Designing a nanobody against a bacterial DUF1273 domain-containing protein

How can a binder grip a surface where basic and acidic side chains lie among nonpolar patches? The site on this bacterial DUF1273 domain-containing protein poses that problem, since covering a charge costs it favorable contact with water. All structures and binding effects here are computed, not measured.

Target: MVRIGVSGHMNITEPTAVKVYDAVRALLAQHDPNEVVGVSCLARGADSVFARAVLDVGGRLEVVLPSRNYRAVKVKPDHAAEFDALVERAARVRVMDFDDAGRDAYEAANEAVLGSVDRLVAVWDGAAGQSGGTASVVESARARGLPVDVIWPEGAARAAGKKQ

Starting nanobody: QVQLQESGGGLVQAGGSLRLSCVASGRTESPNLMVWFRQAPGKERKFVAAILLRLTEYAESVKGRFTISRDNAKNTVHLQMNSLKPEDTAVYYCHSQYSSDYPEYWGKGTQVTVSS

Modelled complex:
Amino acid sequence: MVRIGVSGHMNITEPTAVKVYDAVRALLAQHDPNEVVGVSCLARGADSVFARAVLDVGGRLEVVLPSRNYRAVKVKPDHAAEFDALVERAARVRVMDFDDAGRDAYEAANEAVLGSVDRLVAVWDGAAGQSGGTASVVESARARGLPVDVIWPEGAARAAGKKQ
Amino acid sequence: QVQLQESGGGLVQAGGSLRLSCVASGRTESPNLMVWFRQAPGKERKFVAAILLRLTEYAESVKGRFTISRDNAKNTVHLQMNSLKPEDTAVYYCHSQYSSDYPEYWGKGTQVTVSS
């Protein structure tokens, strides 16, 4: 079993999501699909693209949710259909011990992902970011000695207007 | 158009039980997500319990005392509330989301009052 976590940008463009999906599949193809376990928080963008790729190659999906109310209050209507479809196909769903998804809950979820995986896939433009974002997760993974595969295909872009 | 109607609220002594129901009408399929929220006077609306497909989650303050369940044949969700405390006094709201068309729906609420 190889356990692969994901972290990455939520606000990637649709063309970027297609390129990221293809890159993730190519990375996963280096492993026997029966041995692949993907670990994702199912946020929009990177998390969901990764989760879909894991399932599409025949791997197992495990989900980590930051809070008990996450689906009810943090999953927007335009992401809800994809979120629900992925949760339904997940082999396991773990919910962090928080009622609400605040900064501490997101950090706990990230630490739970990193503590349960052998390597990290980061969908990340390489920029230093705000606390708790992709850059921080990559830094934490590297400090733990986890291999990090950074995916940012040629022509990849983030959507305008950061609303995180 | 989906409508949600809560029922089963009322006045109960501390330690007692109530069973809330929420009936969804206007569609034949069940929503993926059904949630109970509550709002005490002068407070913000707070999460109580959710059922997503077959997964259930509870706020820490109600865990072990409350049970959420659904009857998909009747498009109904229930909240069984046991060992009630005065702190559970609130208006209880039913909330649902369908995965197929993005709208979210809210009930009008049912009052639960727990006397000491």

Numbering is sequential along each chain, not by an antibody scheme. Every swap is in the binder, and each mutant is compared with the parent sequence, the best design so far.

1. Problem: Leu33 in CDR1 packs against target Arg71 and Ala72. What happens to predicted binding with p.Leu33Gly? Solution: It gets much weaker, and no reliable pose emerges. Glycine probably leaves this patch uncovered and loosens the loop.

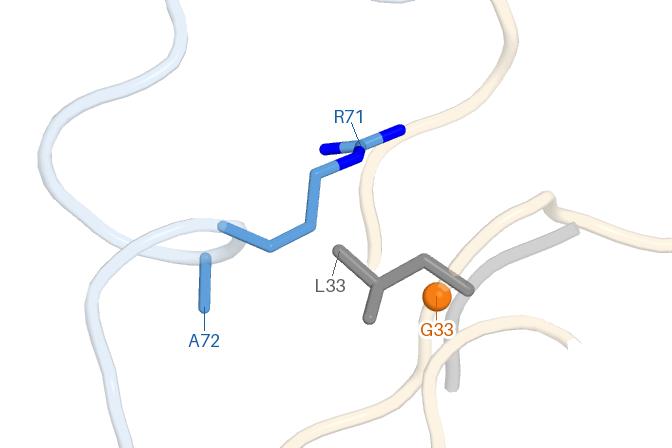
p.Leu33Gly beside target Arg71 and Ala72, with the old side chain gray, the new residue orange and target residues blue. Each close-up shows one of several predicted models, with close polar atoms joined by dashes; the text follows the consensus of the predictions, so the two can differ.

2. Problem: In CDR2, Leu52 contacts target Arg71, Leu53 contacts Glu88, and Leu55 grazes Val87 and Val93. Is a mutant combining p.Leu52Arg, p.Leu53Arg and p.Leu55Trp with p.Leu33Gly predicted to bind worse? Solution: Yes, far worse, with no dependable pose. The glycine alone does that, so the CDR2 swaps cannot be judged.

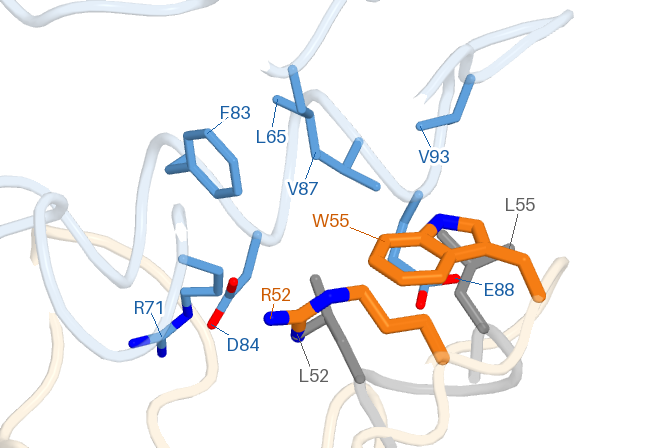
p.Leu52Arg and p.Leu55Trp near target Arg71, Asp84, Val87 and Val93.

3. Problem: Imagine changing only Pro103 in CDR3, which has no steady target contact. How would predicted affinity compare after p.Pro103Gly? Solution: It is far lower, and the pose is uncertain. Contacts do not explain this, though proline may brace the loop in this particular sequence.

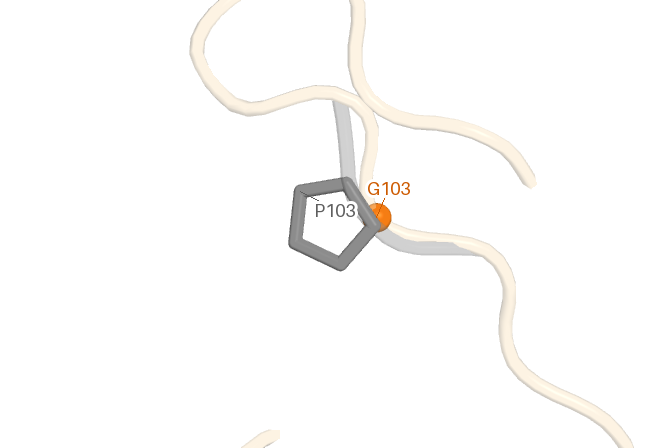
p.Pro103Gly overlaid on the parent's pose, with no target residue nearby.

4. Problem: Asn32 in CDR1 hydrogen-bonds to target Asp84, and Leu33 covers Arg71 and Ala72. What happens to modelled binding with p.Asn32Leu and p.Leu33Phe? Solution: It weakens greatly, leaving no trustworthy pose. Leucine cannot make the hydrogen bond, which may matter in this parent, but the two effects are inseparable.

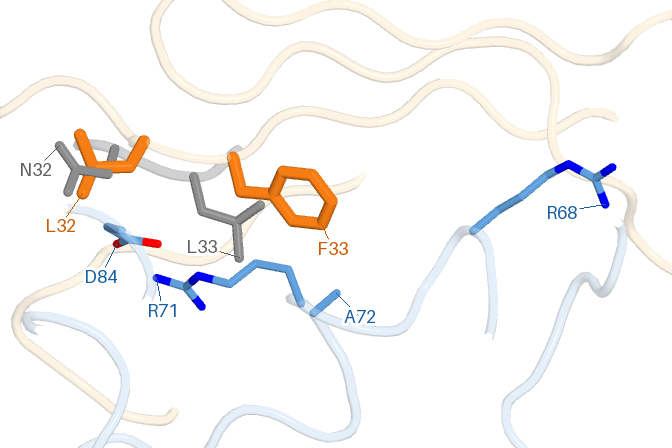
p.Asn32Leu and p.Leu33Phe near target Arg71, Ala72 and Asp84.

5. Problem: Leu53 rests against target Glu88. Is the p.Leu53Glu mutant predicted to bind worse? Solution: Yes, it is worse, and cannot be placed with confidence. Repulsion between neighboring carboxylates is a likely cause.

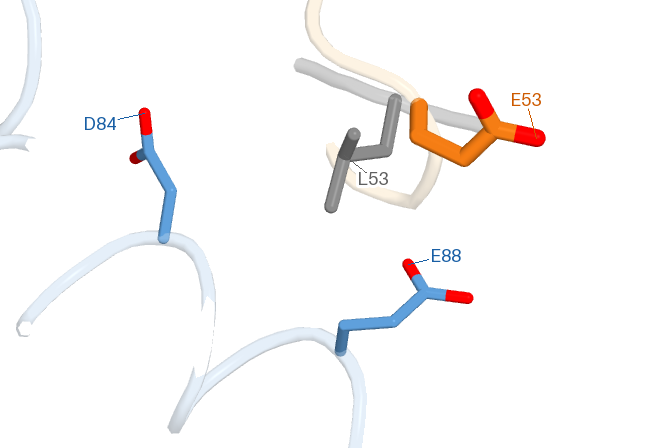
p.Leu53Glu beside target Asp84 and Glu88.

6. Problem: Leu33 contacts target Arg71 and Ala72, Leu53 contacts Glu88, Glu57 in CDR2 contacts Val95, and Gln97 in CDR3 hydrogen-bonds to Arg71. Imagine p.Leu33Phe, p.Leu53Ser, p.Glu57Met and p.Gln97Asp together: how would predicted affinity compare? Solution: It is higher, and this becomes the parent sequence. Binder Asp97 forms a salt bridge with target Arg71, Phe33 covers the same patch as before, Ser53 hydrogen-bonds to Glu88, and Met57 brushes Arg68. Binder Leu52 shifts onto target Asp84 and Val87, while Asn32 loses its hydrogen bond. Better charge pairing plausibly helps, though no swap is isolated.

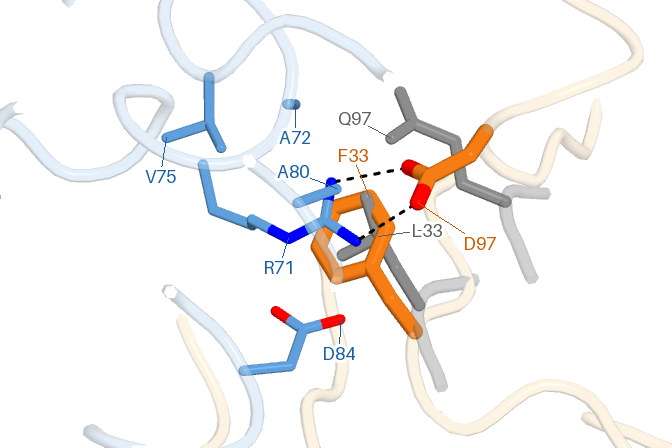
p.Leu33Phe and p.Gln97Asp near target Arg71, Ala72 and Asp84.

7. Problem: Binder Asp97 now pairs with target Arg71. What happens to predicted binding with p.Asp97Lys? Solution: It gets weaker. Lysine hydrogen-bonds to the target backbone at Ala72 and Val75, but puts a positive charge beside Arg71. Those bonds apparently cannot repay trading attraction for repulsion.

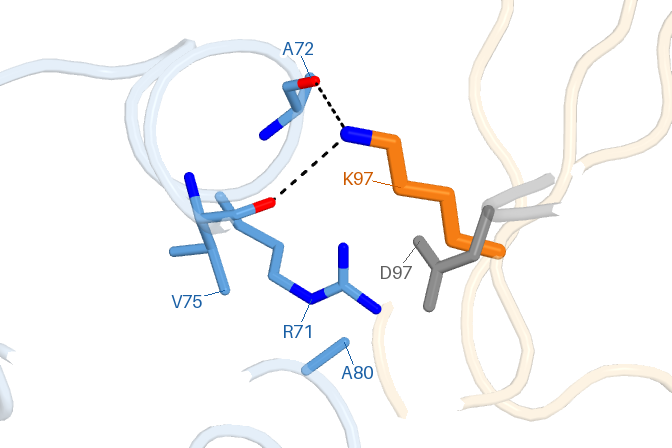
p.Asp97Lys among target Arg71, Ala72 and Val75.

8. Problem: Asn32 now only skims target Asp84. Is the p.Asn32Leu mutant predicted to bind worse? Solution: No, it is better, and becomes the parent sequence. Leucine packs against Asp84, and in later comparisons Glu88 too. Unlike in mutant 4, there is no hydrogen bond to lose, so the added packing probably comes cheaply.

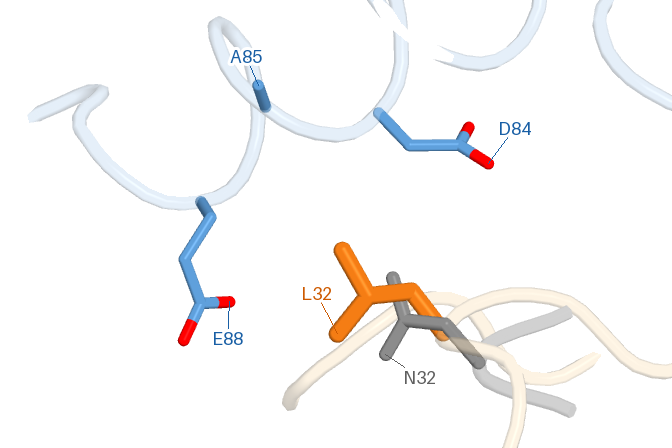
p.Asn32Leu beside target Asp84, Ala85 and Glu88.

9. Problem: Neither Tyr102 nor Pro103 in CDR3 steadily touches the target. Imagine p.Tyr102Glu with p.Pro103Gly: how would computed affinity compare? Solution: It is higher, and both swaps enter the parent sequence. Neither new residue makes steady contact, so contacts offer no explanation. The glycine that hurts in mutant 3 is acceptable in these new surroundings, perhaps because the loop settles differently.

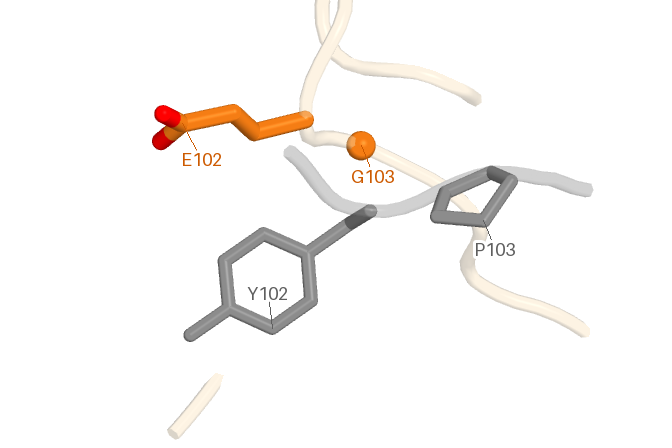
p.Tyr102Glu and p.Pro103Gly, with no target residue close enough to draw.

10. Problem: Leu32 lies against target Asp84 and Glu88, and Phe33 against Arg71 and Ala72. What happens to predicted binding with p.Leu32Asp and p.Phe33Leu? Solution: It falls sharply, with no reliable pose. Aspartate would face two target acids, making it the likelier culprit, although the smaller residue at 33 may contribute.

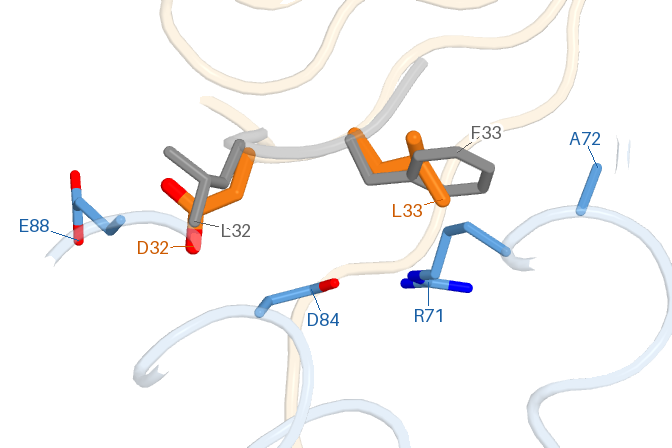
p.Leu32Asp and p.Phe33Leu overlaid on the parent's pose, near target Arg71, Ala72, Asp84 and Glu88.

11. Problem: Leu32 contacts target Asp84 and Glu88, Ser53 grazes Glu88, Leu55 contacts Val93, and Ser99 in CDR3 hydrogen-bonds to Asp84. Is a mutant with p.Leu32Asn, p.Ser53Asp, p.Leu55Trp and p.Ser99Tyr predicted to bind worse? Solution: Yes, far worse, and its placement is uncertain. It undoes the gain of mutant 8 and again puts an acid near target Glu88. Both may hurt, as may the added bulk.

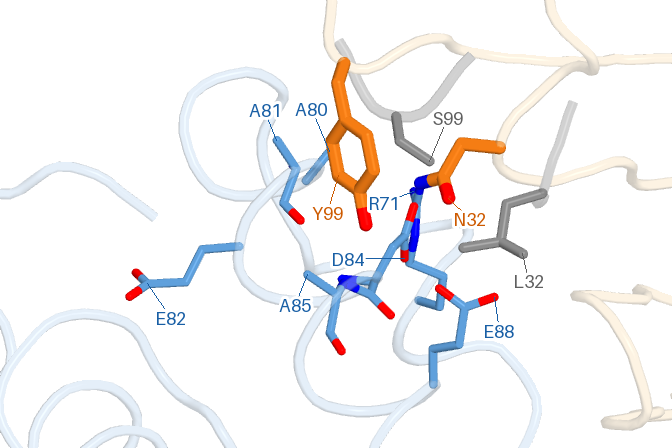
p.Leu32Asn and p.Ser99Tyr overlaid on the parent's pose, near target Ala80, Ala81, Asp84 and Glu88.

12. Problem: Leu32 and Leu55 pack as before, Ala59 in CDR2 brushes target Arg68 and Asp99, and Ser100 in CDR3 brushes Pro77 and Ala80. Imagine p.Leu32Ile, p.Leu55Gln, p.Ala59Val and p.Ser100Ala: how would predicted affinity compare? Solution: It is lower. Ile32 keeps leucine's partners, Gln55 reaches target Val93 and Val95, Val59 contacts target Asp99, and Ala100 loses touch. Binder Leu52 leaves target Phe83 and Asp84, and Ser99 loses its hydrogen bond, losses that may outweigh the new contacts.

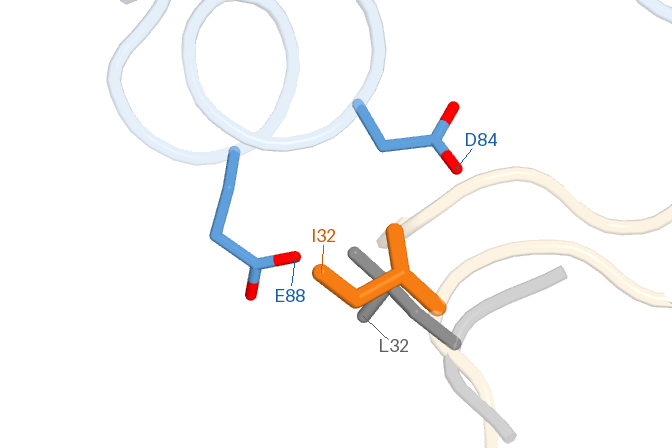
p.Leu32Ile beside target Asp84 and Glu88.

13. Problem: Tyr58 in CDR2 lightly touches target Arg68 and Asp99, while binder Ser99 hydrogen-bonds to Asp84. What happens to predicted binding with p.Tyr58Gln and p.Ser99Tyr? Solution: It is roughly unchanged, so the parent sequence stays. Gln58 remains peripheral, while Tyr99 keeps the hydrogen bond and adds packing on target Ala80 and Ala81. Either hydroxyl seems to serve.

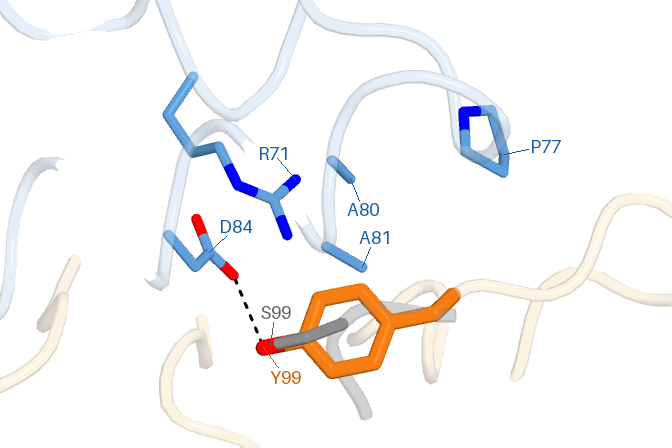
p.Ser99Tyr beside target Ala80, Ala81 and Asp84.

14. Problem: Leu52 packs against target Phe83, Asp84 and Val87, and Ser100 skims Pro77 and Ala80. Is a mutant with p.Leu52Ile and p.Ser100Asp predicted to bind worse? Solution: Yes, it is worse. Ile52 trades target Phe83 for Arg71, and Asp100 makes no steady contact. Binder Ser99 lets go of target Asp84, and Asp101 of Pro77. Either isoleucine's different branching or the added charge could disturb the fit.

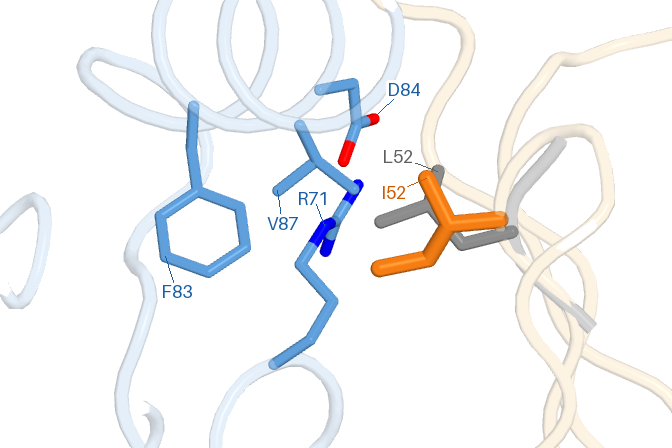
p.Leu52Ile among target Arg71, Phe83, Asp84 and Val87.

15. Problem: Leu32 and Phe33 cover their usual patches, Ser100 grazes target Pro77 and Ala80, and Asp101 in CDR3 contacts Pro77 and Asp78. Imagine p.Leu32Phe, p.Phe33Met, p.Ser100Tyr and p.Asp101Glu: how would modelled affinity compare? Solution: It is far lower. Both CDR1 positions keep their partners, but Tyr100 and Glu101 find no steady contact, and Leu52 leaves target Phe83 and Asp84. The reshaped loops probably seat less well, though no single swap can be blamed.

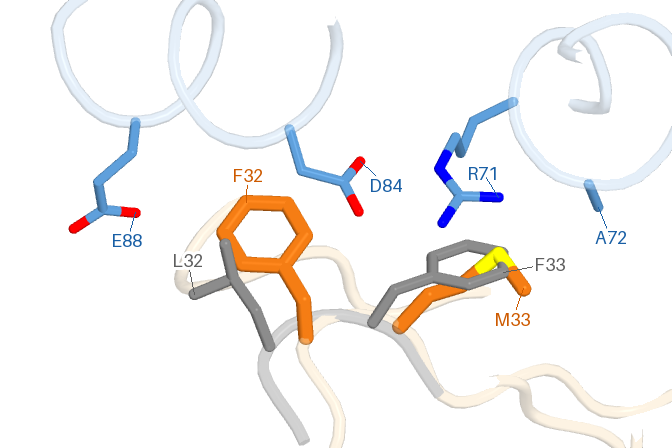
p.Leu32Phe and p.Phe33Met near target Arg71, Ala72, Asp84 and Glu88.

16. Problem: Phe33 contacts target Arg71 and Ala72, Met57 brushes Arg68 and Val95, binder Asp97 pairs with Arg71, and Asp101 contacts Pro77 and Asp78. What happens to predicted binding with p.Phe33Tyr, p.Met57Leu, p.Asp97Leu and p.Asp101Gln? Solution: It gets much weaker. Tyr33 keeps its partners and Leu57 packs on target Val95, but Leu97 merely leans on Arg71 and Gln101 loses contact. The missing salt bridge is a plausible contributor, consistent with mutant 7.

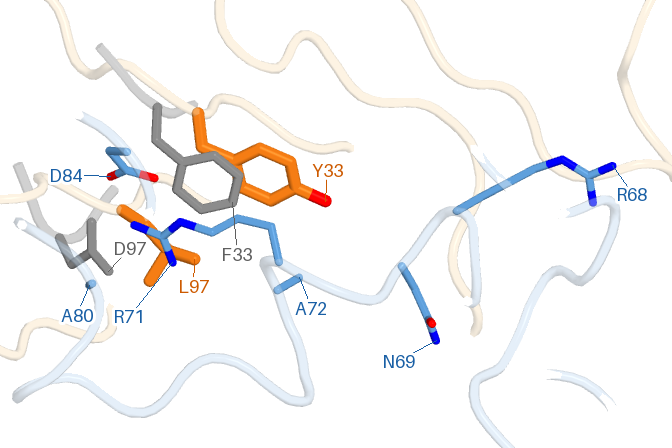
p.Phe33Tyr and p.Asp97Leu near target Arg71, Ala72 and Asp84.

The best design is mutant 9, predicted to bind far better than the start, with a confidently modelled interface. It carries p.Asn32Leu, p.Leu33Phe, p.Leu53Ser, p.Glu57Met, p.Gln97Asp, p.Tyr102Glu and p.Pro103Gly.

Final nanobody: QVQLQESGGGLVQAGGSLRLSCVASGRTESPLFMVWFRQAPGKERKFVAAILSRLTMYAESVKGRFTISRDNAKNTVHLQMNSLKPEDTAVYYCHSDYSSDEGEYWGKGTQVTVSS

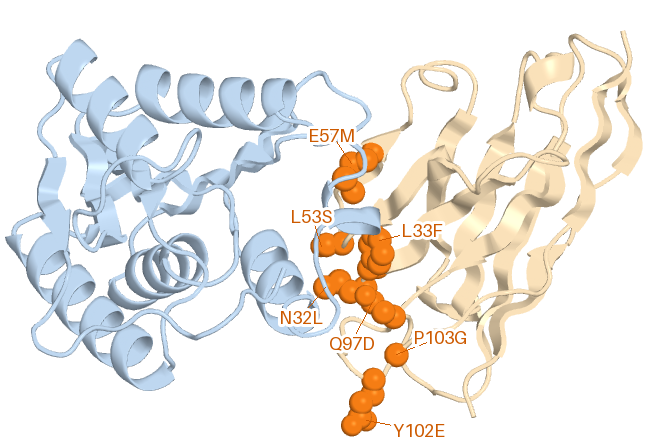
The whole final complex, with the target pale blue, the binder pale orange and changed side chains as orange spheres.

What does this target want? The predictions favor an acid at binder position 97 to pair with target Arg71, and a substantial nonpolar side chain at 33, here phenylalanine, over Arg71 and Ala72. They favor leucine at 32 against target Asp84 and Glu88 in the final setting, leucine at 52 against Phe83, Asp84 and Val87, and a hydroxyl at 99 for Asp84. Binder Leu55 on target Val93 and Asp101 on Pro77 and Asp78 extend the interface. Two framework residues, never swapped, complete it: Phe47 packs on target Arg68, Asn69 and Ala72, and Glu60 forms a salt bridge with Arg68.

The predictions disfavor glycine at binder position 33, lysine at 97, and acids facing target Asp84 and Glu88, at 53 and probably 32. Weaker mutants also often pull binder Leu52 off target Phe83. Context matters throughout, since leucine at 32, phenylalanine at 33 and glycine at 103 each appear in both a much weaker mutant and the best design.